The target was a cell wall hydrolase from Sphingomonas.

Target sequence: MLAAVTAPLLAVDVNTLQNRDQDFSTAGQANGSPIAPQADSDTALQTPQTLEDMVAAHVAATTGDEQGDCLASSVYYESKGEPLNGQLAVAQTIMNRTTSGRFPETVCGVVKQPGQFSFLKGGSIPEPSHANNAWQRAVAIATIARQGLWKQIAPAALFFHARRVSPGWGKVKVASLGNHIFFR

Starting minibinder sequence: MEKKIVKEYEKFIREFYKQGKSFKDLSKEELKKFVKKLAKKYGLTVKEVLEILMDNYNGSSLEKFEEVLEE

Here is the predicted structure of the unmutated complex.
Amino acid sequence: MLAAVTAPLLAVDVNTLQNRDQDFSTAGQANGSPIAPQADSDTALQTPQTLEDMVAAHVAATTGDEQGDCLASSVYYESKGEPLNGQLAVAQTIMNRTTSGRFPETVCGVVKQPGQFSFLKGGSIPEPSHANNAWQRAVAIATIARQGLWKQIAPAALFFHARRVSPGWGKVKVASLGNHIFFR
Amino acid sequence: MEKKIVKEYEKFIREFYKQGKSFKDLSKEELKKFVKKLAKKYGLTVKEVLEILMDNYNGSSLEKFEEVLEE
Repeated sequence: MLAAVTAPLLAVDVNTLQNRDQDFSTAGQANGSPIAPQADSDTALQTPQTLEDMVAAHVAATTGDEQGDCLASSVYYESKGEPLNGQLAVAQTIMNRTTSGRFPETVCGVVKQPGQFSFLKGGSIPEPSHANNAWQRAVAIATIARQGLWKQIAPAALFFHARRVSPGWGKVKVASLGNHIFFR
Repeated sequence: MEKKIVKEYEKFIREFYKQGKSFKDLSKEELKKFVKKLAKKYGLTVKEVLEILMDNYNGSSLEKFEEVLEE
């Protein structure tokens, strides 16, 4: 029975947060669980955390590994002029592809898929300047996406295109962010 | 079949890369010639092949497909 295993979930968790029974019981429970720190509620009352703040905390010259740098490159070349939530949606879309069963299973495989992204030169990712601020923000976005530090901006998205393009896909639109529209 | 068309396209692009070229160097005329070849091979129209490709590829490559479709 695996469903029972997930019961303590929201554990990490969260979550939810909104089951009132937690209030009562902790009275005499020797578990001393400091449920009191309902991080979710207290987080909302403390310093707001924006995506901009999260990105600023993660800027760096590289992600530290090849797959992360492939992801950062795709964010940089496909979305560096977009708002940060649009950049994150691009990164998350690429991550979603790796687990979908429909695309290559590695980030570098997805990014280098022939004919998928126009920024490839001879099948290789051009090397950006690592001192470039837009690159360092793309590195932060890639780190955030890979570590799951922010919610899905475009839930389950597997595709995106520029707003001005009209492919007539019939896919389900899940978000419109900056100049991009995201689809599953 | 759509998977076969996508696979043929990937092979075409891979050969293009082996020539030392980038996707940006792929001309509208080269892409149209390839799409016509696939259309004939699979008994489809040029429009049908393009729609299959556009359904499987993302934003930055879609503009080139649309340029061919508009002719």

All structures and effects described here were computed, not measured, with each effect judged by comparing predicted interfaces.

## Mutant 1: N58M, S61A, E66Q

In the starting binder, loop residue Asn58 hydrogen-bonded to the target's Arg97, Gln116 and Phe160. In helix 4, Ser61 bonded to the backbone of target Gly115, and Glu66 met target Val165 and Ser166. When N58M, S61A and E66Q were introduced, predicted binding improved greatly, and all three were carried forward.

Met58 kept the main-chain bond to Gln116 and lay against the target's Arg97, Phe117, Phe159 and Phe160. Ala61 rested on Gln116, Gln66 kept the bond to Ser166, and the binder's Tyr9 and Tyr17 gained bonds to the Gly115 backbone. A flexible, nonpolar methionine plausibly suited the aromatic pocket, although the edits were not tested separately.

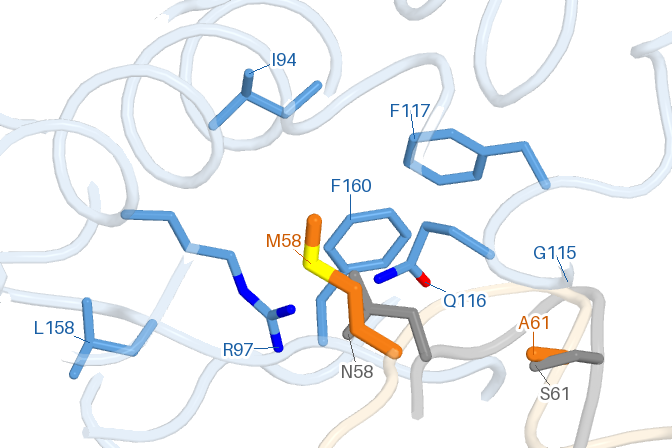
N58M and S61A near target Arg97, Gly115, Gln116, Phe117 and Phe160, with old side chains in gray, new ones in orange and target residues in blue. Throughout, dashed lines are the polar contacts of just the one model drawn; the discussion ignores those that don't recur across predictions.

## Mutant 2: Y9F, I13F, Y17F

These edits lay in helix 1, where Tyr9 and Tyr17 bonded to the backbone of target Gly115 and Ile13 covered Pro114 and Gly115. Together, Y9F, I13F and Y17F weakened predicted binding relative to the best design so far and were dropped.

Phe13 and Phe17 kept their predecessors' nonpolar contacts, but Phe9 only grazed the target. Both hydrogen bonds vanished with the tyrosine hydroxyls, a likely cost, though the bulkier residue 13 may also have contributed.

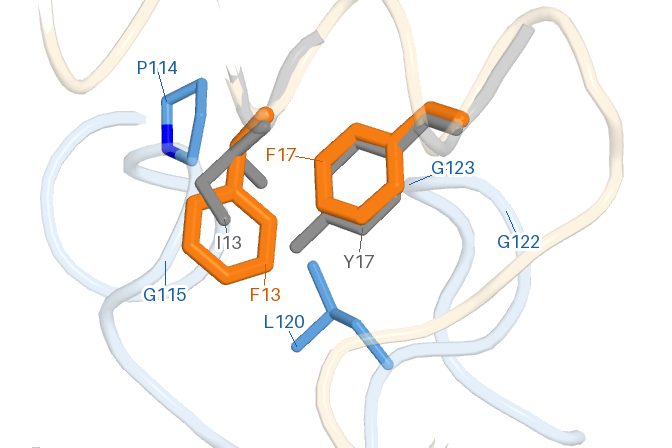
Y17F and I13F near target Pro114, Gly115, Gly122 and Gly123.

## Mutant 3: Y57F

The binder's loop residue Tyr57 lay against target Gln113, Gly115 and Gln116. Y57F was a likely improvement in predicted binding and was kept.

Phe57 touched the same residues, so the contacts did not explain the gain. The tyrosine had made no hydrogen bond to the target, and removing its hydroxyl may have avoided the cost of burying an unpaired polar group.

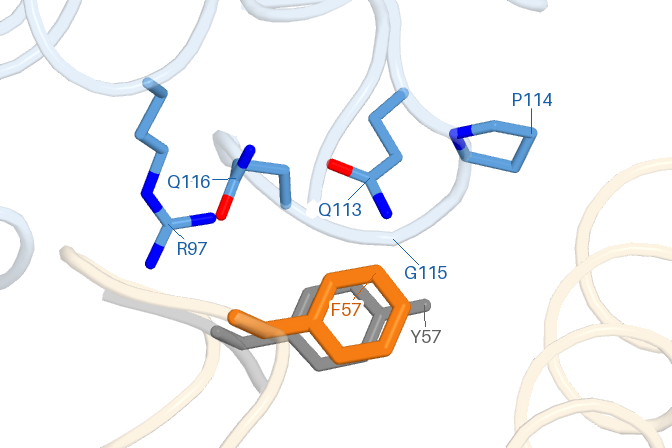
Y57F near target Gln113, Gly115 and Gln116.

## Mutant 4: M58Y

The binder's Met58 occupied the pocket formed by target Arg97, Phe159 and Phe160. Predicted affinity following M58Y turned out much lower, and methionine stayed.

Tyr58 actually reached more of the target, adding Thr93, Ile94, Gln116 and Phe117. More contact evidently did not mean a better fit: the rigid ring may have crowded the pocket or buried its hydroxyl without a partner.

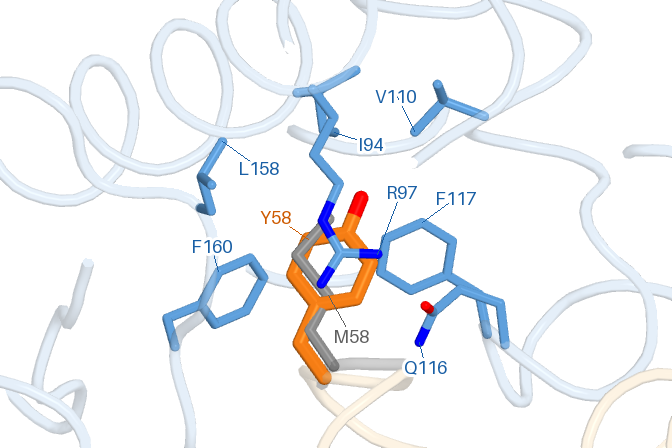
M58Y near target Ile94, Arg97, Gln116, Phe117 and Phe160.

## Mutant 5: Y9W, E10L, N56H

In helix 1, Tyr9 and Glu10 hydrogen-bonded to target Gly115 and Gln113, respectively, while Asn56 in helix 3 made a main-chain bond to target Arg97. The mutant carrying Y9W, E10L and N56H was predicted to bind far less tightly than the best design so far and was discarded.

Trp9 bonded to the Pro114 backbone instead, and Leu10 lost the Gln113 bond. His56 took up Gln113 and touched target Phe103, but the binder's Asp55 lost its salt bridge to target Arg102. The new contacts apparently failed to replace the old polar network, with no single edit clearly responsible.

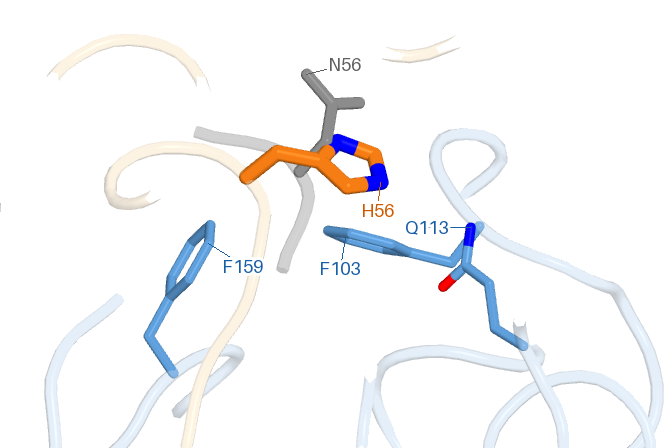
N56H near target Phe103, Gln113 and Phe159.

## Mutant 6: G20K

Gly20, in a binder loop, had no lasting contact with the target. When G20K was introduced, predicted binding held steady, and the edit was not adopted.

Lys20 only brushed target Lys121 and Gly122, probably leaving most of its long, charged side chain in solvent.

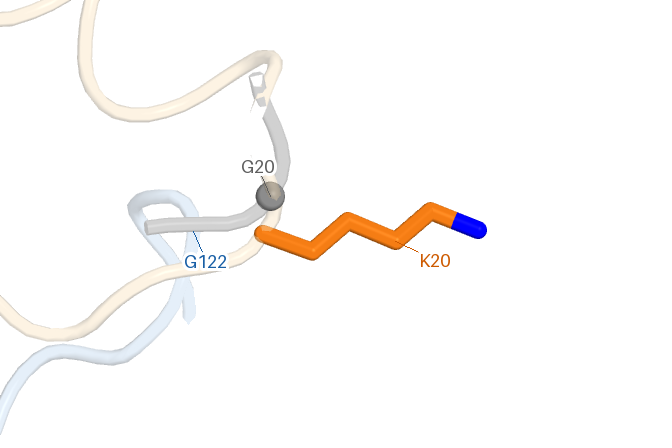
G20K near target Gly122.

## Mutant 7: Y17T, D55E, M58Y

The binder's Tyr17 spanned target Pro114, Gly115, Gly122 and Gly123. Asp55 in helix 3 formed salt bridges with target Arg102 and Lys171, and Met58 filled the aromatic pocket. Y17T, D55E and M58Y sharply weakened predicted binding and were dropped.

The short Thr17 scarcely reached Gly122, Glu55 held only Lys171, and Tyr58 sat as it had in mutant 4. Because M58Y alone had been so costly, it could have accounted for the decline, leaving the other edits' effects uncertain.

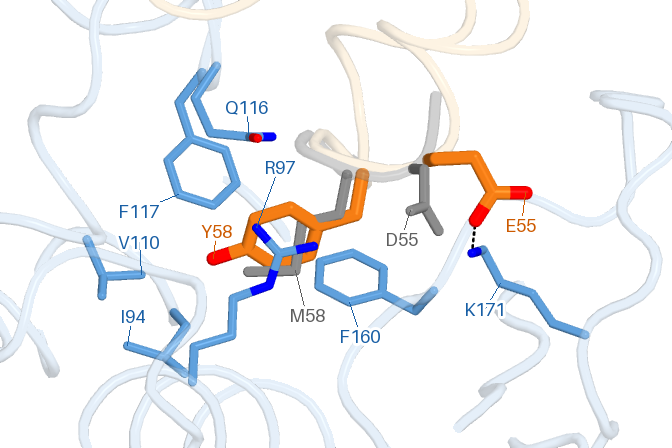
M58Y and D55E near target Ile94, Arg97, Phe117, Phe160 and Lys171.

## Mutant 8: E10Q, I13T, K21L

The binder's Glu10 bonded to target Gln113, Ile13 covered Pro114 and Gly115, and loop residue Lys21 paired backbone to backbone with Gly122. E10Q, I13T and K21L amounted to a predicted setback and were not kept.

Gln10 lost the Gln113 bond, while Thr13 and Leu21 retained the old contacts. Farther away, the binder's Asp55 and Asn56 lost their holds on target Arg102 and Arg97. Those losses, or a smaller and more polar residue over the proline, may have mattered.

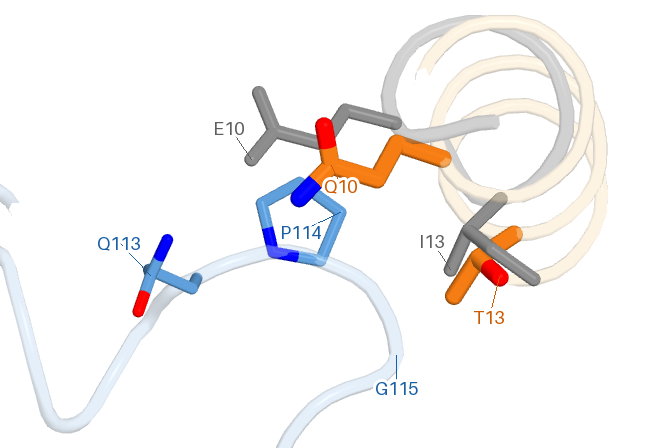
I13T and E10Q near target Gln113, Pro114 and Gly115.

## Mutant 9: I13L, D55Y, N56Q

The binder's Ile13 rested on target Pro114 and Gly115, Asp55 paired with Arg102 and Lys171, and Asn56 bonded to Arg97. Computed affinity following I13L, D55Y and N56Q turned out lower, so the best design so far stood.

Leu13 preserved the contacts of isoleucine. Tyr55 lay against target Trp169 and Lys171 but could form no salt bridge, and Gln56 made only glancing contacts. The weakened polar interactions of helix 3 were a plausible cause.

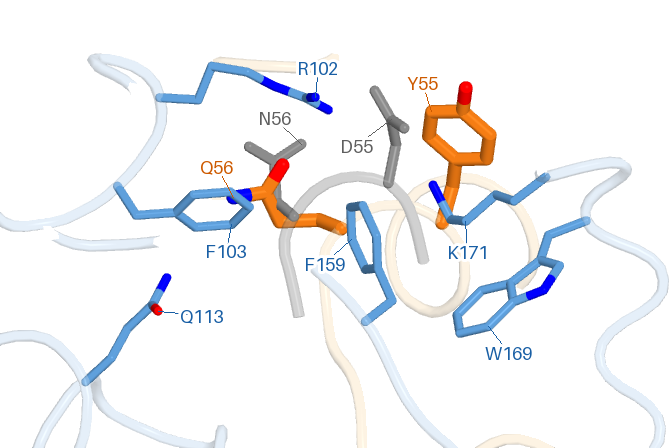
D55Y and N56Q near target Arg102, Phe103, Trp169 and Lys171.

## Mutant 10: E10Q, M54F

The binder's Glu10 met target Gln113 and Pro114, and Met54 in helix 3 touched target Pro167. With E10Q and M54F, the mutant was predicted to bind about as tightly as the best design so far, and it was not adopted.

Gln10 again lost the Gln113 bond, whereas Phe54 reached target Trp169 as well as Pro167. A gain in aromatic contact may have offset a polar loss, or both effects may have been small.

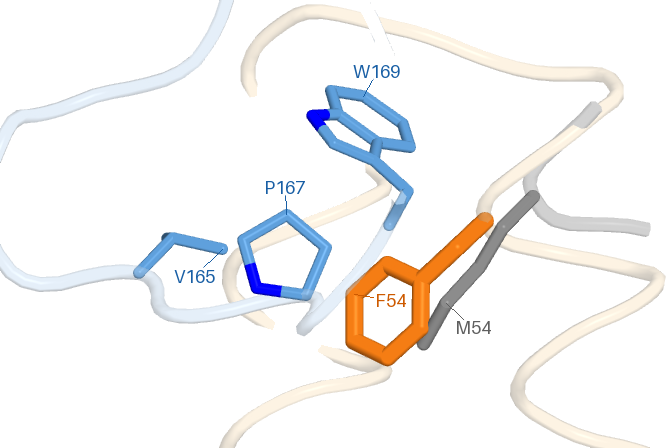
M54F near target Val165, Pro167 and Trp169.

## Mutant 11: E10Q, F23K, M58I

The binder's Glu10 bonded to target Gln113, loop residue Phe23 lay over Gly115 and Ser118, and Met58 sat in the pocket. When E10Q, F23K and M58I were introduced, predicted binding declined steeply, and all were rejected.

Gln10 lacked the Gln113 bond, and the binder's Tyr9 and Asp55 lost bonds to target Gly115 and Arg102. Lys23 and Ile58 largely kept the old contacts. Since E10Q had been tolerated in mutant 10, suspicion fell on the new charge at 23 or the branched shape at 58.

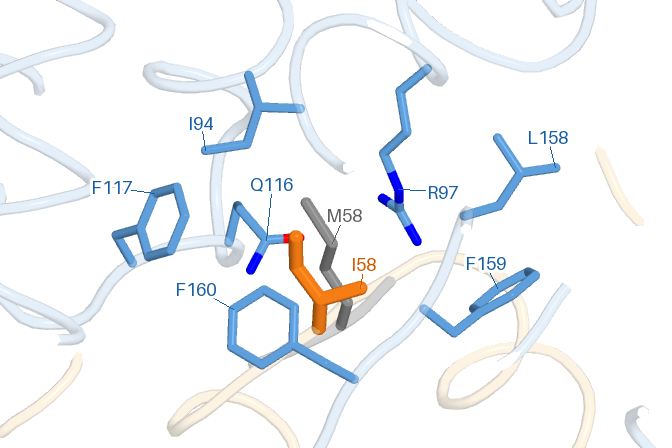
M58I near target Arg97, Phe117, Phe159 and Phe160.

## Mutant 12: N56E, F57S

The binder's Asn56 made a main-chain bond to target Arg97, and Phe57 covered Gln113, Gly115 and Gln116. N56E and F57S weakened predicted binding and were dropped.

Glu56 kept the Arg97 bond and added one to Gln116, but Ser57 made only faint contact. Loss of the ring probably left that surface uncovered, though the added charge at 56 could not be excluded as a cause.

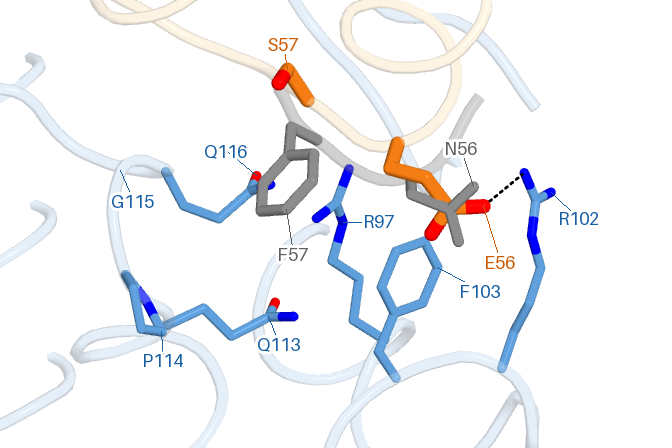
F57S and N56E near target Arg97, Gln113, Gly115 and Gln116.

## Mutant 13: G20K, M54F

The binder's Gly20 still had no stable partner, and Met54 touched target Pro167. G20K with M54F was a likely improvement in predicted binding, and both edits were carried forward.

Phe54 again met Pro167 and Trp169, and Lys20 merely skimmed Lys121 and Gly122. The binder's Phe23 and Lys24 gained backbone bonds to target Leu120 and Ser118, and Met58 reached Ile94, although Tyr17 lost its Gly115 bond. Neither edit had produced a gain in its earlier mutant, so the benefit may have come from added aromatic contact and a better-seated loop together.

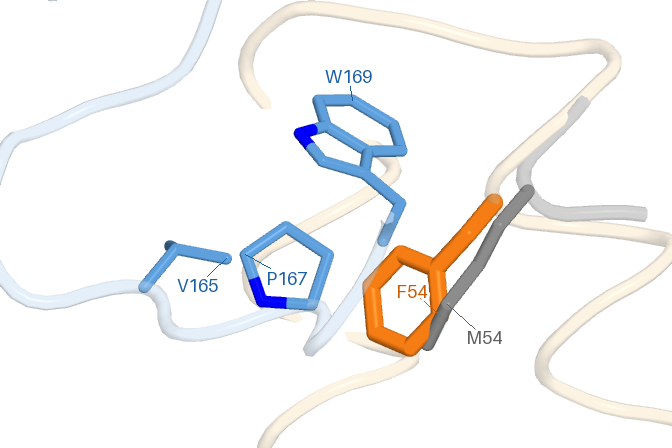
M54F, from the G20K and M54F mutant, near target Val165, Pro167 and Trp169.

## Mutant 14: M58R

The binder's Met58 now contacted target Ile94, Arg97, Phe117, Phe159 and Phe160. Predicted affinity following M58R turned out far lower, and the edit was discarded.

Arg58 could not be placed reliably, so its contacts were unknown. A positive charge would probably be unwelcome in a largely nonpolar pocket bordered by the target's own Arg97.

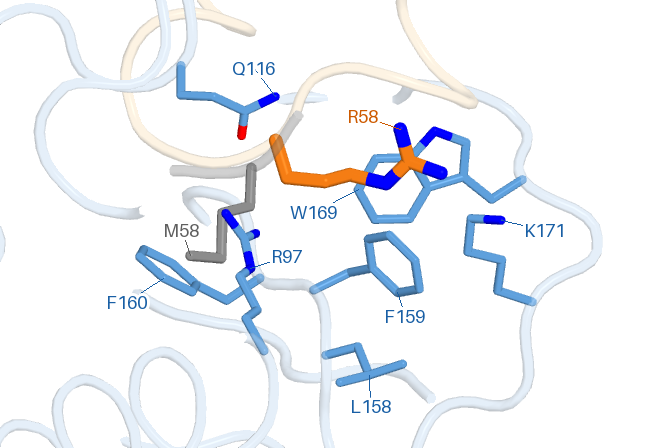
M58R near target Arg97, Phe159 and Phe160.

## Mutant 15: S22N, D55N

The binder's loop residue Ser22 touched target Lys121, and Asp55 bridged Arg102 and Lys171. The S22N and D55N mutant was predicted to bind less tightly than the best design so far and was not kept.

Asn55, similar in shape to aspartate but neutral, made only a hydrogen bond to Lys171, suggesting that the charge mattered. However, although Asn22 still touched Lys121, the neighboring Phe23 and Lys24 lost their backbone bonds to the target, so either edit could have contributed.

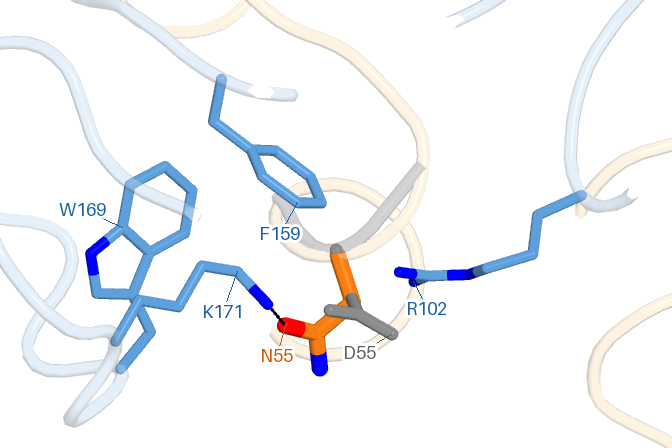
D55N near target Arg102 and Lys171.

## Mutant 16: Q66V

Gln66, in the binder's helix 4, lay against target Val165 and Ser166 and bonded to the Ser166 backbone. When Q66V was introduced, predicted binding declined, and glutamine stayed.

Val66 touched Val165 and Pro167, but its side chain could not hydrogen-bond, a likely reason for the decline. The salt bridge from binder Asp55 to target Arg102 also disappeared.

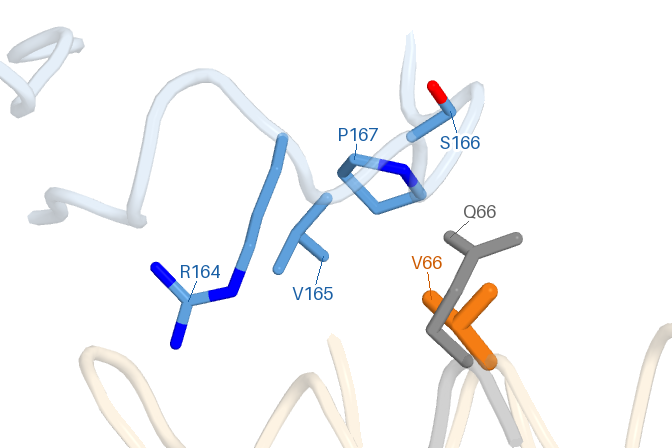
Q66V near target Val165, Ser166 and Pro167.

## The best design and what the target favored

Mutant 13 was the best overall. It carried G20K, M54F, Y57F, N58M, S61A and E66Q, had a confidently modelled interface, and was predicted to bind far better than the starting design.

Final sequence: MEKKIVKEYEKFIREFYKQKKSFKDLSKEELKKFVKKLAKKYGLTVKEVLEILFDNFMGSALEKFQEVLEE

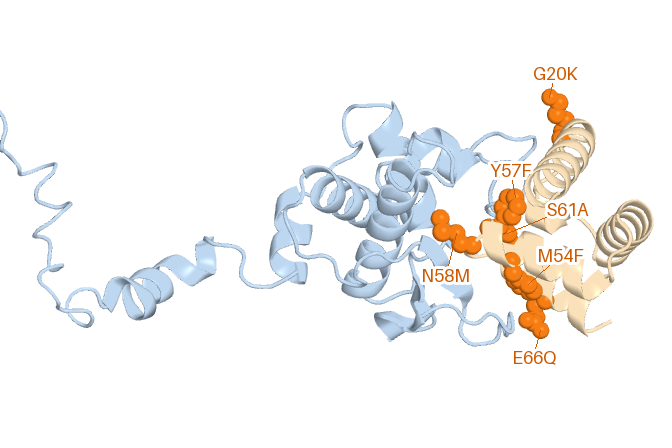
The whole final complex, with the target in pale blue, the binder in pale orange and side chains that differ from the start as orange spheres.

The predictions favored a flexible, unbranched, nonpolar side chain at binder position 58, where methionine fitted among target Ile94, Arg97, Phe117, Phe159 and Phe160. Beside it, they favored phenylalanine at 57 over target Gly115 and Gln116, and aspartate at 55 between Arg102 and Lys171. Phenylalanine at 54, against Pro167 and Trp169, helped in company with Lys20.

In binder helix 4, position 66 appeared to need a polar side chain able to reach the backbone of target Ser166. The best design also had a small alanine at 61, and retained Ser60 bonded to target Glu78 and Ser118 and Glu63 paired with target Arg164. Along the target's Pro114 to Gly123 loop, the favored binders kept Tyr9, Ile13, Tyr17 and Phe23, though these were only ever changed in combination with other edits.

The predictions argued most clearly against tyrosine or arginine at 58 and valine at 66. Less directly, they discouraged removing the charge at 55, the ring at 57 or the tyrosine hydroxyls of helix 1.